The target is an Imm33-like domain-containing protein.

Target sequence: MQEFIEEQKLLCEEFDSAYIKVNADDEVAIAVQTLDREPIVGIRKKVEAGSKVAWYIYGGELDEGEENLFEIVTITQLLEIFPDVMPYLALEEGFRFMIDQDDYEDVWKADS

Starting binder sequence: RYTAQERLAGMRTTEREFDAAERAMEDALDAYLASRSKSSTASPEEVHRLILVLLRATVNWFDARLILRMQRRAQ

A model of the two together, with the target as the first chain:
């Protein structure tokens, strides 16, 4: 957790985002079975009533599988599963990212 | 095996077309998520259809974003 805070702040500065602190017990939705497919995309959505989840993270090519694409995991669990997305999680509502292992990185905020 | 940049080389898009692809992806994601809500009565067949729509919309969204980015860098 501590090792990502500086990078999260730098990314928020770079992309003109408010800094939204990431807590270990925060939750994200992640399609774990797609993480070997590139690009990896993430979308920060408005949190709806009755939900704790803002981020939806998945691989760019979705395979068939069970009807439940996303698993809800804590930040602590995410660190063990796929820490590559940690730098982006402090970006505010409306941001999306696309990344791959060849240093491709695109970050922007949607108009809507 | 070609990179996405190699596959899309020479292709063109507009800001308006990218915005449409992004909205289509968001609509597909929202529709899929709604199908998994507590109140949903969506059949397994409908859920699988929504997954396929999301897959196609995501690929289109990524391709449009990458094309737009490569066009801007070529300026």

All structures and binding effects described here are computed predictions rather than measurements.

## Candidate 1

With binder substitutions Leu29 to Thr, Arg36 to Trp, Trp61 to Met and Phe62 to Gln, does predicted binding retain, exceed or fall short of the starting level?

Result: It falls far short. The binder adopts a different pose. Position 29 loses target Phe70, position 36 loses target Glu67 and Asn68, and position 61 leaves the largely hydrophobic strand surface around target Val41, Ile43 and Trp108. Gln62 trades target Pro39 and Met98 for Tyr58 and Glu61. No single substitution can be blamed, and the start remains the working design.

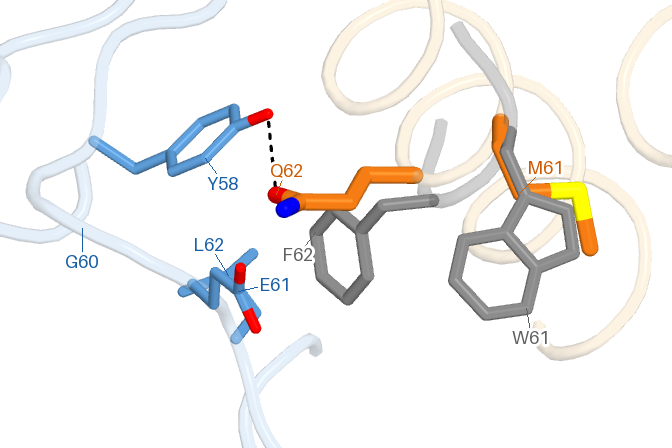
Phe62 to Gln and Trp61 to Met near target Tyr58, Glu61 and Leu62, with the old binder laid onto the new pose (old side chains gray, new orange, target blue). Dashes in these pictures mark polar contacts in a single prediction; the text counts only contacts that most of the models share.

## Candidate 2

Does binder Asp19 to Arg damage predicted binding?

Result: It doesn't; binding improves. Asp19 lies close to target Asp111, another negative charge. Arg19 only grazes that residue, so relief of repulsion is the likely benefit. Binder Glu26 also settles against target Arg96. Arg19 enters the working design.

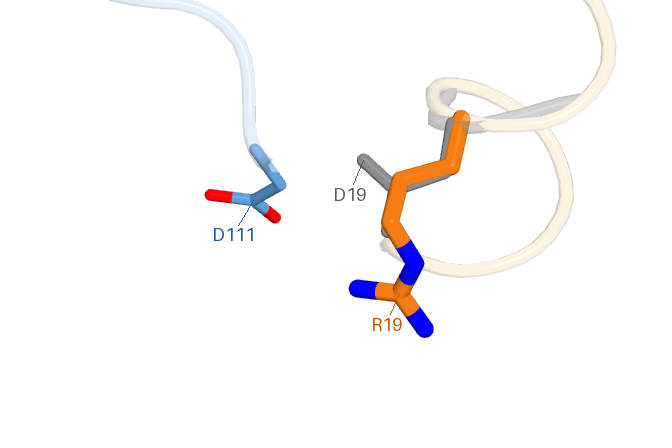
Asp19 to Arg beside target Asp111.

## Candidate 3

Is a gain, a loss or no change predicted from binder Pro44 to His?

Result: No real change. Pro44 hardly reaches target Glu67, whereas His44 rests against it and forms a hydrogen bond. Binder Glu26 meanwhile loses its packing with target Arg96. An added bond to a loop need not bring a net benefit, and Pro44 stays.

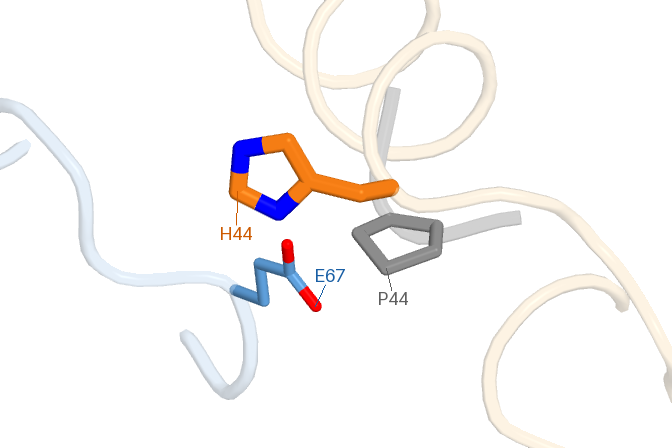
Pro44 to His beside target Glu67.

## Candidate 4

Is the binder's Leu33 to Arg variant predicted to match, exceed or fall short of the working design?

Result: It falls far short. Leu33 nestles against target Lys45, Tyr56 and Phe70, but with arginine the binder cannot be placed with confidence. A positive charge probably suits neither the aromatic rings nor the neighboring lysine. Leu33 stays.

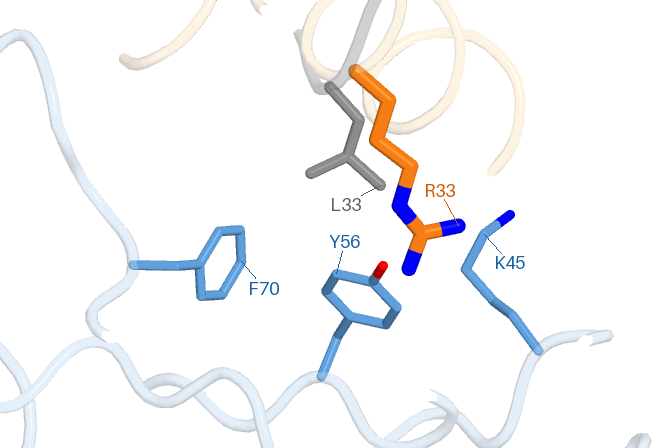
Leu33 to Arg, laid onto the earlier design's pose, with target Lys45, Tyr56 and Phe70.

## Candidate 5

Do binder Glu26 to Asp and Phe62 to Val damage modelled binding?

Result: They don't; binding improves. The shorter Asp26 keeps the salt bridge to target Arg96, though not the packing. Val62 still meets target Pro39 and Met98 but gives up Tyr104, suggesting that a small hydrophobic side chain suffices. Binder Arg19 draws against target Asp111, while binder Trp61 loses target Met98. The credit cannot be divided, and both substitutions are kept.

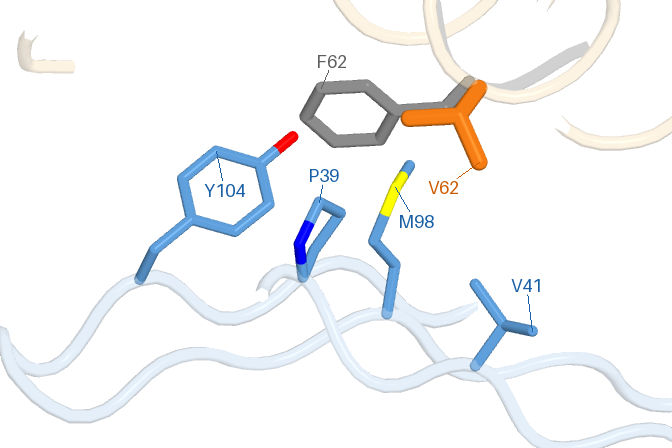
Phe62 to Val with target Pro39, Val41, Met98 and Tyr104.

## Candidate 6

Is a gain, a loss or no change expected from binder Glu22 to Asp, Tyr32 to Val, Leu33 to Trp and Arg36 to Gly?

Result: A large loss. The pose shifts, and none of these positions keeps a stable contact. Glu22 no longer being present, its bonds to target Arg96 and Trp108 disappear. So do Tyr32's hydrogen bonds to the backbone of target Glu67 and Leu69, Leu33's packing around target Phe70, and Arg36's bond to target Asn68. Helix 2 probably loses too many anchors at once. Nothing is carried forward.

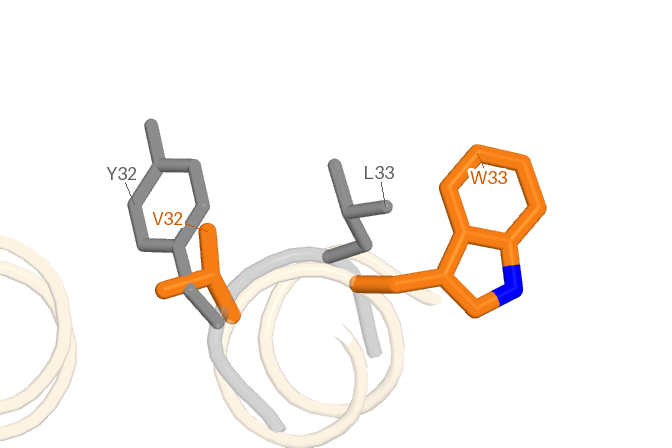
Leu33 to Trp and Tyr32 to Val, with the old binder laid onto the new pose and no target residue near enough to draw.

## Candidate 7

With binder Thr13 to Val, Leu55 to Glu, Asn60 to Arg and Leu66 to Met, does predicted binding match, exceed or fall short of the working design's?

Result: It exceeds it. Glu55 preserves leucine's contact with target Leu62 and adds a hydrogen bond to its backbone. Leu66 reaches only target Tyr104, whereas the longer, flexible Met66 also covers Pro39 and Met98. Positions 13 and 60 have no lasting target contact before or after. Binder Arg36 gains a salt bridge to target Glu67, while binder Arg69 loses one to target Asp106. Glu55 and Met66 are plausible contributors, though neither is isolated. All four are kept.

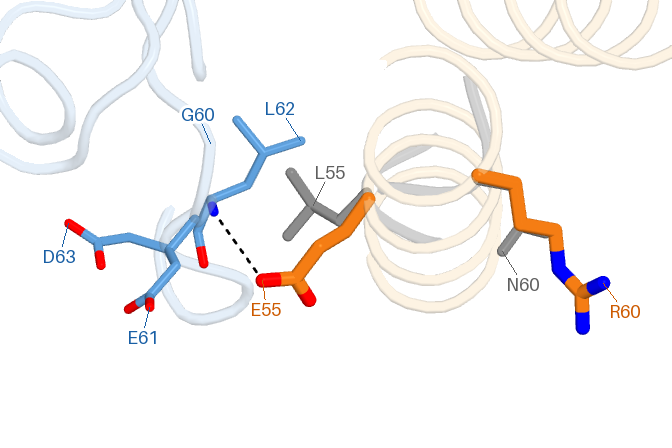
Leu55 to Glu and Asn60 to Arg, with target Gly60, Glu61, Leu62 and Asp63.

## Candidate 8

Is predicted binding harmed by binder Arg36 to Lys, His48 to Lys, Thr58 to Ile and Arg65 to Gln?

Result: It is; binding suffers greatly. Lys36 keeps the bond to target Asn68 but loses arginine's hold on Glu67. Lys48 drops histidine's hydrogen bond to the target Glu64 backbone. Ile58 adds packing but lacks the hydroxyl that bonds to target Tyr58. Neutral Gln65 reduces a salt bridge with target Asp106 to a hydrogen bond. These polar losses may add up, and the working design stands.

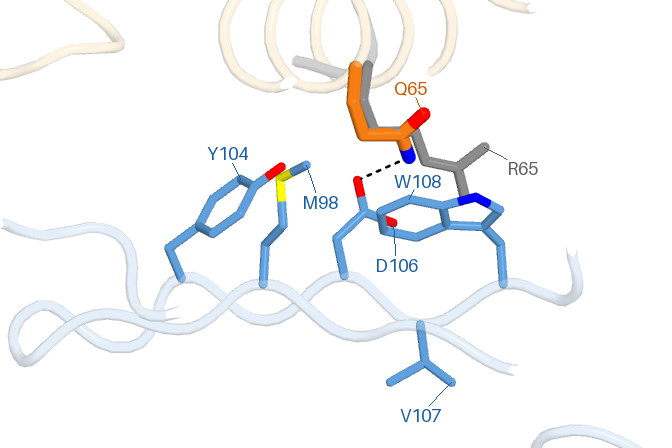
Arg65 to Gln with target Met98, Asp106 and Trp108.

## Candidate 9

Is a gain, a loss or no change predicted from binder Met25 to Pro, Arg36 to Val, Pro44 to Ser and Arg65 to Lys?

Result: A large loss. Pro25 retains little of methionine's contact with target Ile43 and may distort helix 2. Val36 only brushes target Glu67 and Asn68. Elsewhere, binder Phe18 leaves target Trp108, and binder Glu22 loses its salt bridge to target Arg96. Ser44 gains a hydrogen bond to target Glu67 and Lys65 preserves arginine's contacts, making them less likely culprits. None is kept.

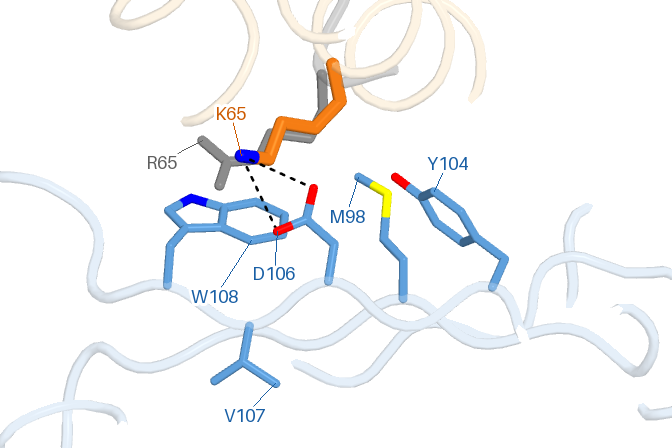
Arg65 to Lys with target Met98, Asp106 and Trp108.

## Candidate 10

Does the binder's Trp61 to Ile variant retain, exceed or fall short of the working design's computed binding?

Result: It falls short. Tryptophan spans target Val41, Ile43, Arg96 and Trp108, while isoleucine reaches only Trp108. Binder Met66 also loses target Pro39 and Met98, and binder Glu22 its salt bridge to target Arg96. Hydrophobicity alone seems insufficient on a surface this broad. Trp61 stays.

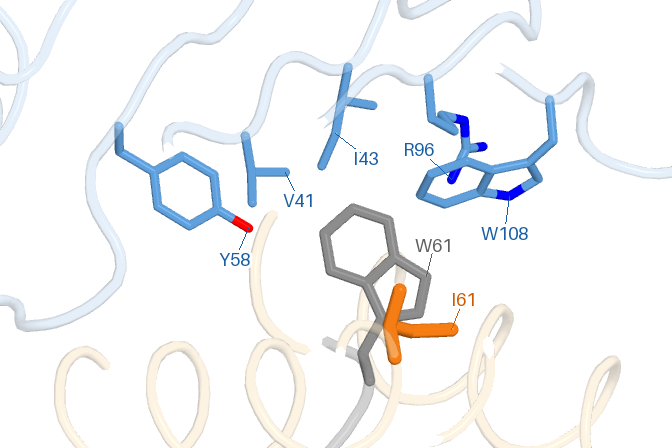
Trp61 to Ile with target Val41, Ile43, Arg96 and Trp108.

## Candidate 11

Does binder Asp30 to Asn damage predicted binding?

Result: It doesn't; binding is stable. The salt bridge to target Lys45 becomes a hydrogen bond, so a neutral polar partner appears adequate. With no advantage to the change, Asp30 stays.

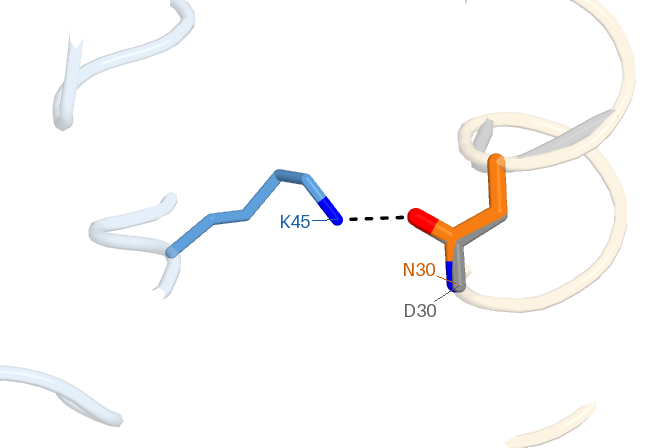
Asp30 to Asn beside target Lys45.

## Candidate 12

Is a gain, a loss or no change expected from binder Leu52 to Met?

Result: Essentially no change. Leu52 leans on target Glu64, which Met52 only skims. This contact with an acidic loop residue probably contributes little. Leu52 stays.

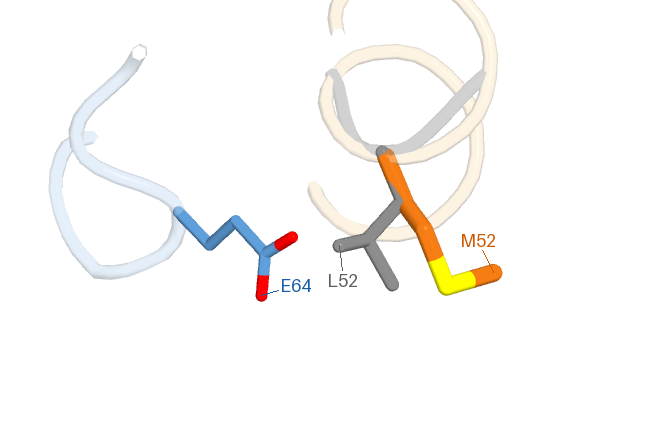
Leu52 to Met beside target Glu64.

## Candidate 13

With binder Arg36 to Tyr, Ile51 to Arg, Leu52 to Asn and Thr58 to Val, does modelled binding match, exceed or fall short of the working design's?

Result: It falls short. Tyr36 merely rests against target Asn68, abandoning Glu67. Arg51 hydrogen-bonds to the backbone of target Asp63, Glu64 and Glu66, but of isoleucine's packing keeps only target Leu69. Asn52 lets go of target Glu64, and Val58 cannot hydrogen-bond to target Tyr58. The new bonds apparently fail to offset these losses, and none of the substitutions is kept.

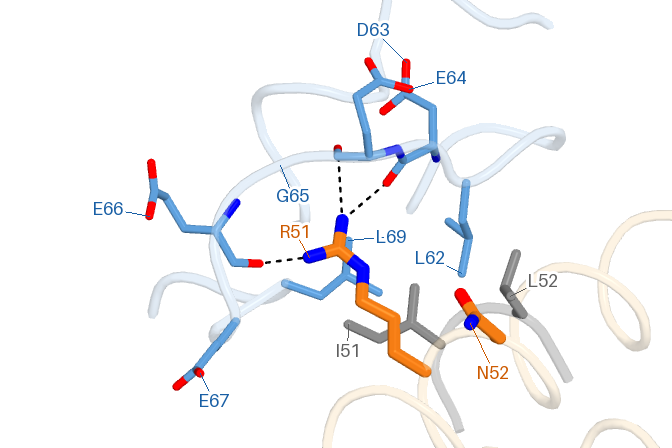
Ile51 to Arg and Leu52 to Asn along the target loop from Leu62 to Leu69.

## Candidate 14

Do binder Leu33 to Phe and Leu52 to Glu damage predicted binding?

Result: They don't; binding is stable. Phe33 keeps target Tyr56 and Phe70 and exchanges Lys45 for Ala29, while binder Leu29 and Asp26 pick up target Lys45. Glu52 has no stable partner, and binder Ile51 and Glu55 loosen their hold on target Leu62. Position 33 seems able to accommodate a phenyl ring, but the working design is unchanged.

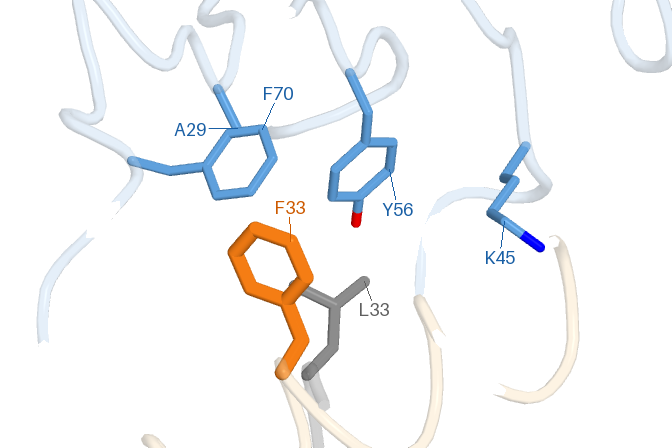
Leu33 to Phe with target Ala29, Lys45, Tyr56 and Phe70.

## Candidate 15

Is a gain, a loss or no change predicted from binder Glu22 to Arg, Leu33 to Met, Arg36 to Lys and Leu52 to Phe?

Result: A large loss. Arg22 bonds to the backbone of target Ala110 but forfeits glutamate's bonds to Arg96 and Trp108, and sets a positive charge against Arg96. Met33 loses target Lys45, and Lys36 loses target Glu67. Phe52 meets target Glu64 as leucine does. The charge reversal is a likely contributor, though it is not tested alone. Nothing is carried forward.

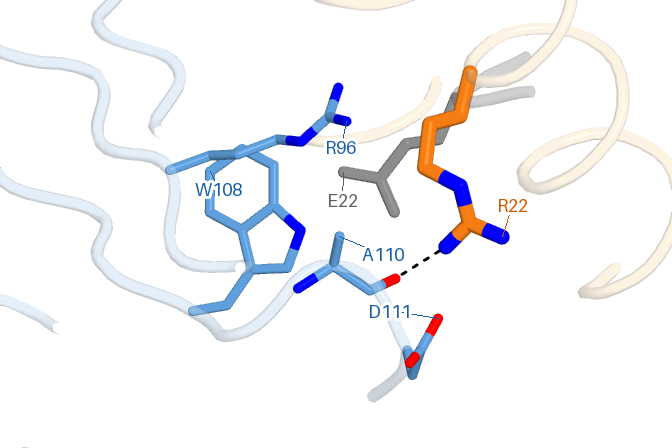
Glu22 to Arg with target Arg96, Trp108, Ala110 and Asp111.

## Candidate 16

Is the binder's Arg19 to Lys variant expected to match, exceed or fall short of the working design?

Result: It roughly matches it. Arg19 by now forms a salt bridge with target Asp111, and Lys19 does the same. Charge seems to matter more than shape here. Arg19 stays.

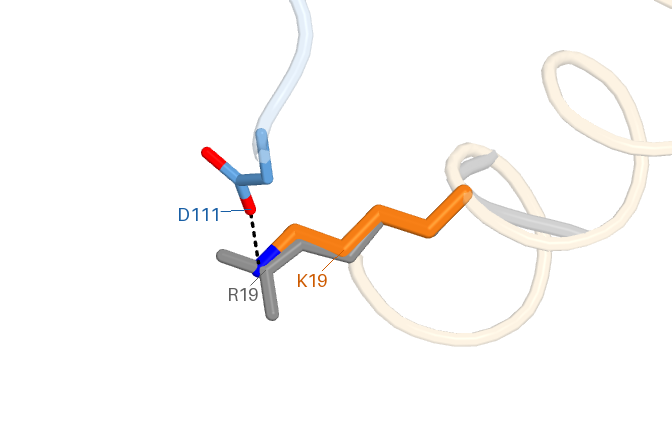
Arg19 to Lys beside target Asp111.

## Candidate 17

Does binder His48 to Lys, on its own, damage predicted binding?

Result: It doesn't; binding is stable. Histidine's hydrogen bond to the target Glu64 backbone and its contact with Gly65 give way to a glancing touch on Glu64. Those contacts appear dispensable, which suggests that candidate 8's loss stems mainly from its other substitutions. His48 stays.

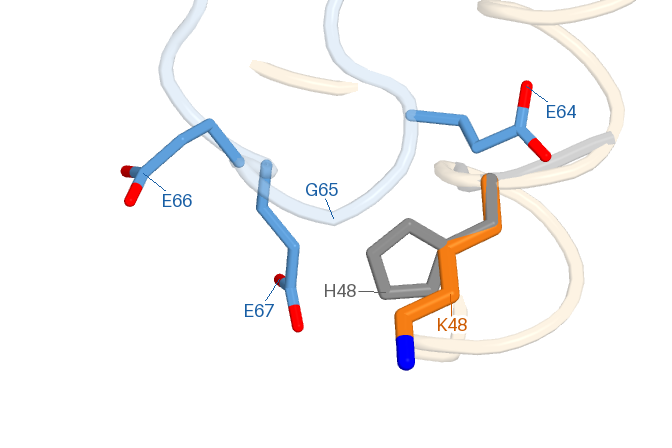
His48 to Lys with target Glu64, Gly65, Glu66 and Glu67.

## The final design

Candidate 7 is the best overall, with a confidently modelled interface and far better predicted binding than the start. It carries Thr13 to Val, Asp19 to Arg, Glu26 to Asp, Leu55 to Glu, Asn60 to Arg, Phe62 to Val and Leu66 to Met.

Final binder sequence: RYTAQERLAGMRVTEREFRAAERAMDDALDAYLASRSKSSTASPEEVHRLILVLERATVRWVDARMILRMQRRAQ

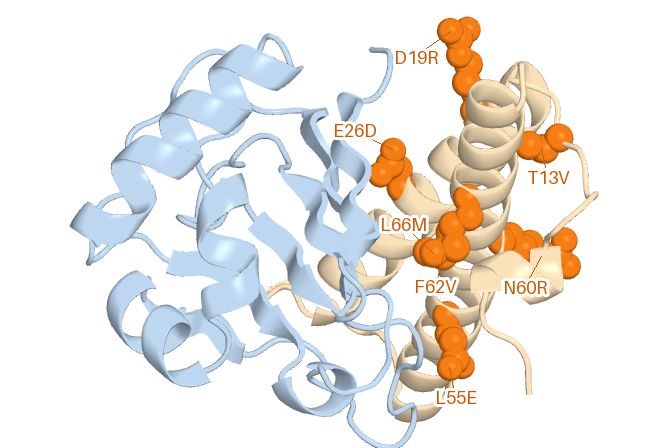
The whole final complex, target pale blue and binder pale orange, with side chains that differ from the start as orange spheres.

## What this target wants

The predictions favor hydrophobic anchors on both contacting helices. Binder position 61 prefers a broad tryptophan over target Val41, Ile43 and Trp108. Position 33 suits leucine, or apparently phenylalanine, against target Tyr56 and Phe70. Binder Val62 and Met66, each introduced with other changes, cover target Pro39 and Met98.

Around these anchors, the predictions favor complementary charges: arginine or lysine at binder position 19 for target Asp111, acids at 22 and 26 for target Arg96, and a base at 65 for target Asp106. Binder Tyr32, Arg36 and Glu55 bond to the target loop from Leu62 to Leu69, and binder Thr58 to target Tyr58. Every candidate replacing Arg36 or Thr58 fares worse, although neither is changed alone. Binder positions 30, 44, 48 and 52 tolerate some variation.

The clearest things to avoid in the binder are an acid at 19, arginine at 33 and a smaller side chain at 61. Evidence from combined substitutions also argues against a positive charge at 22 and proline at 25.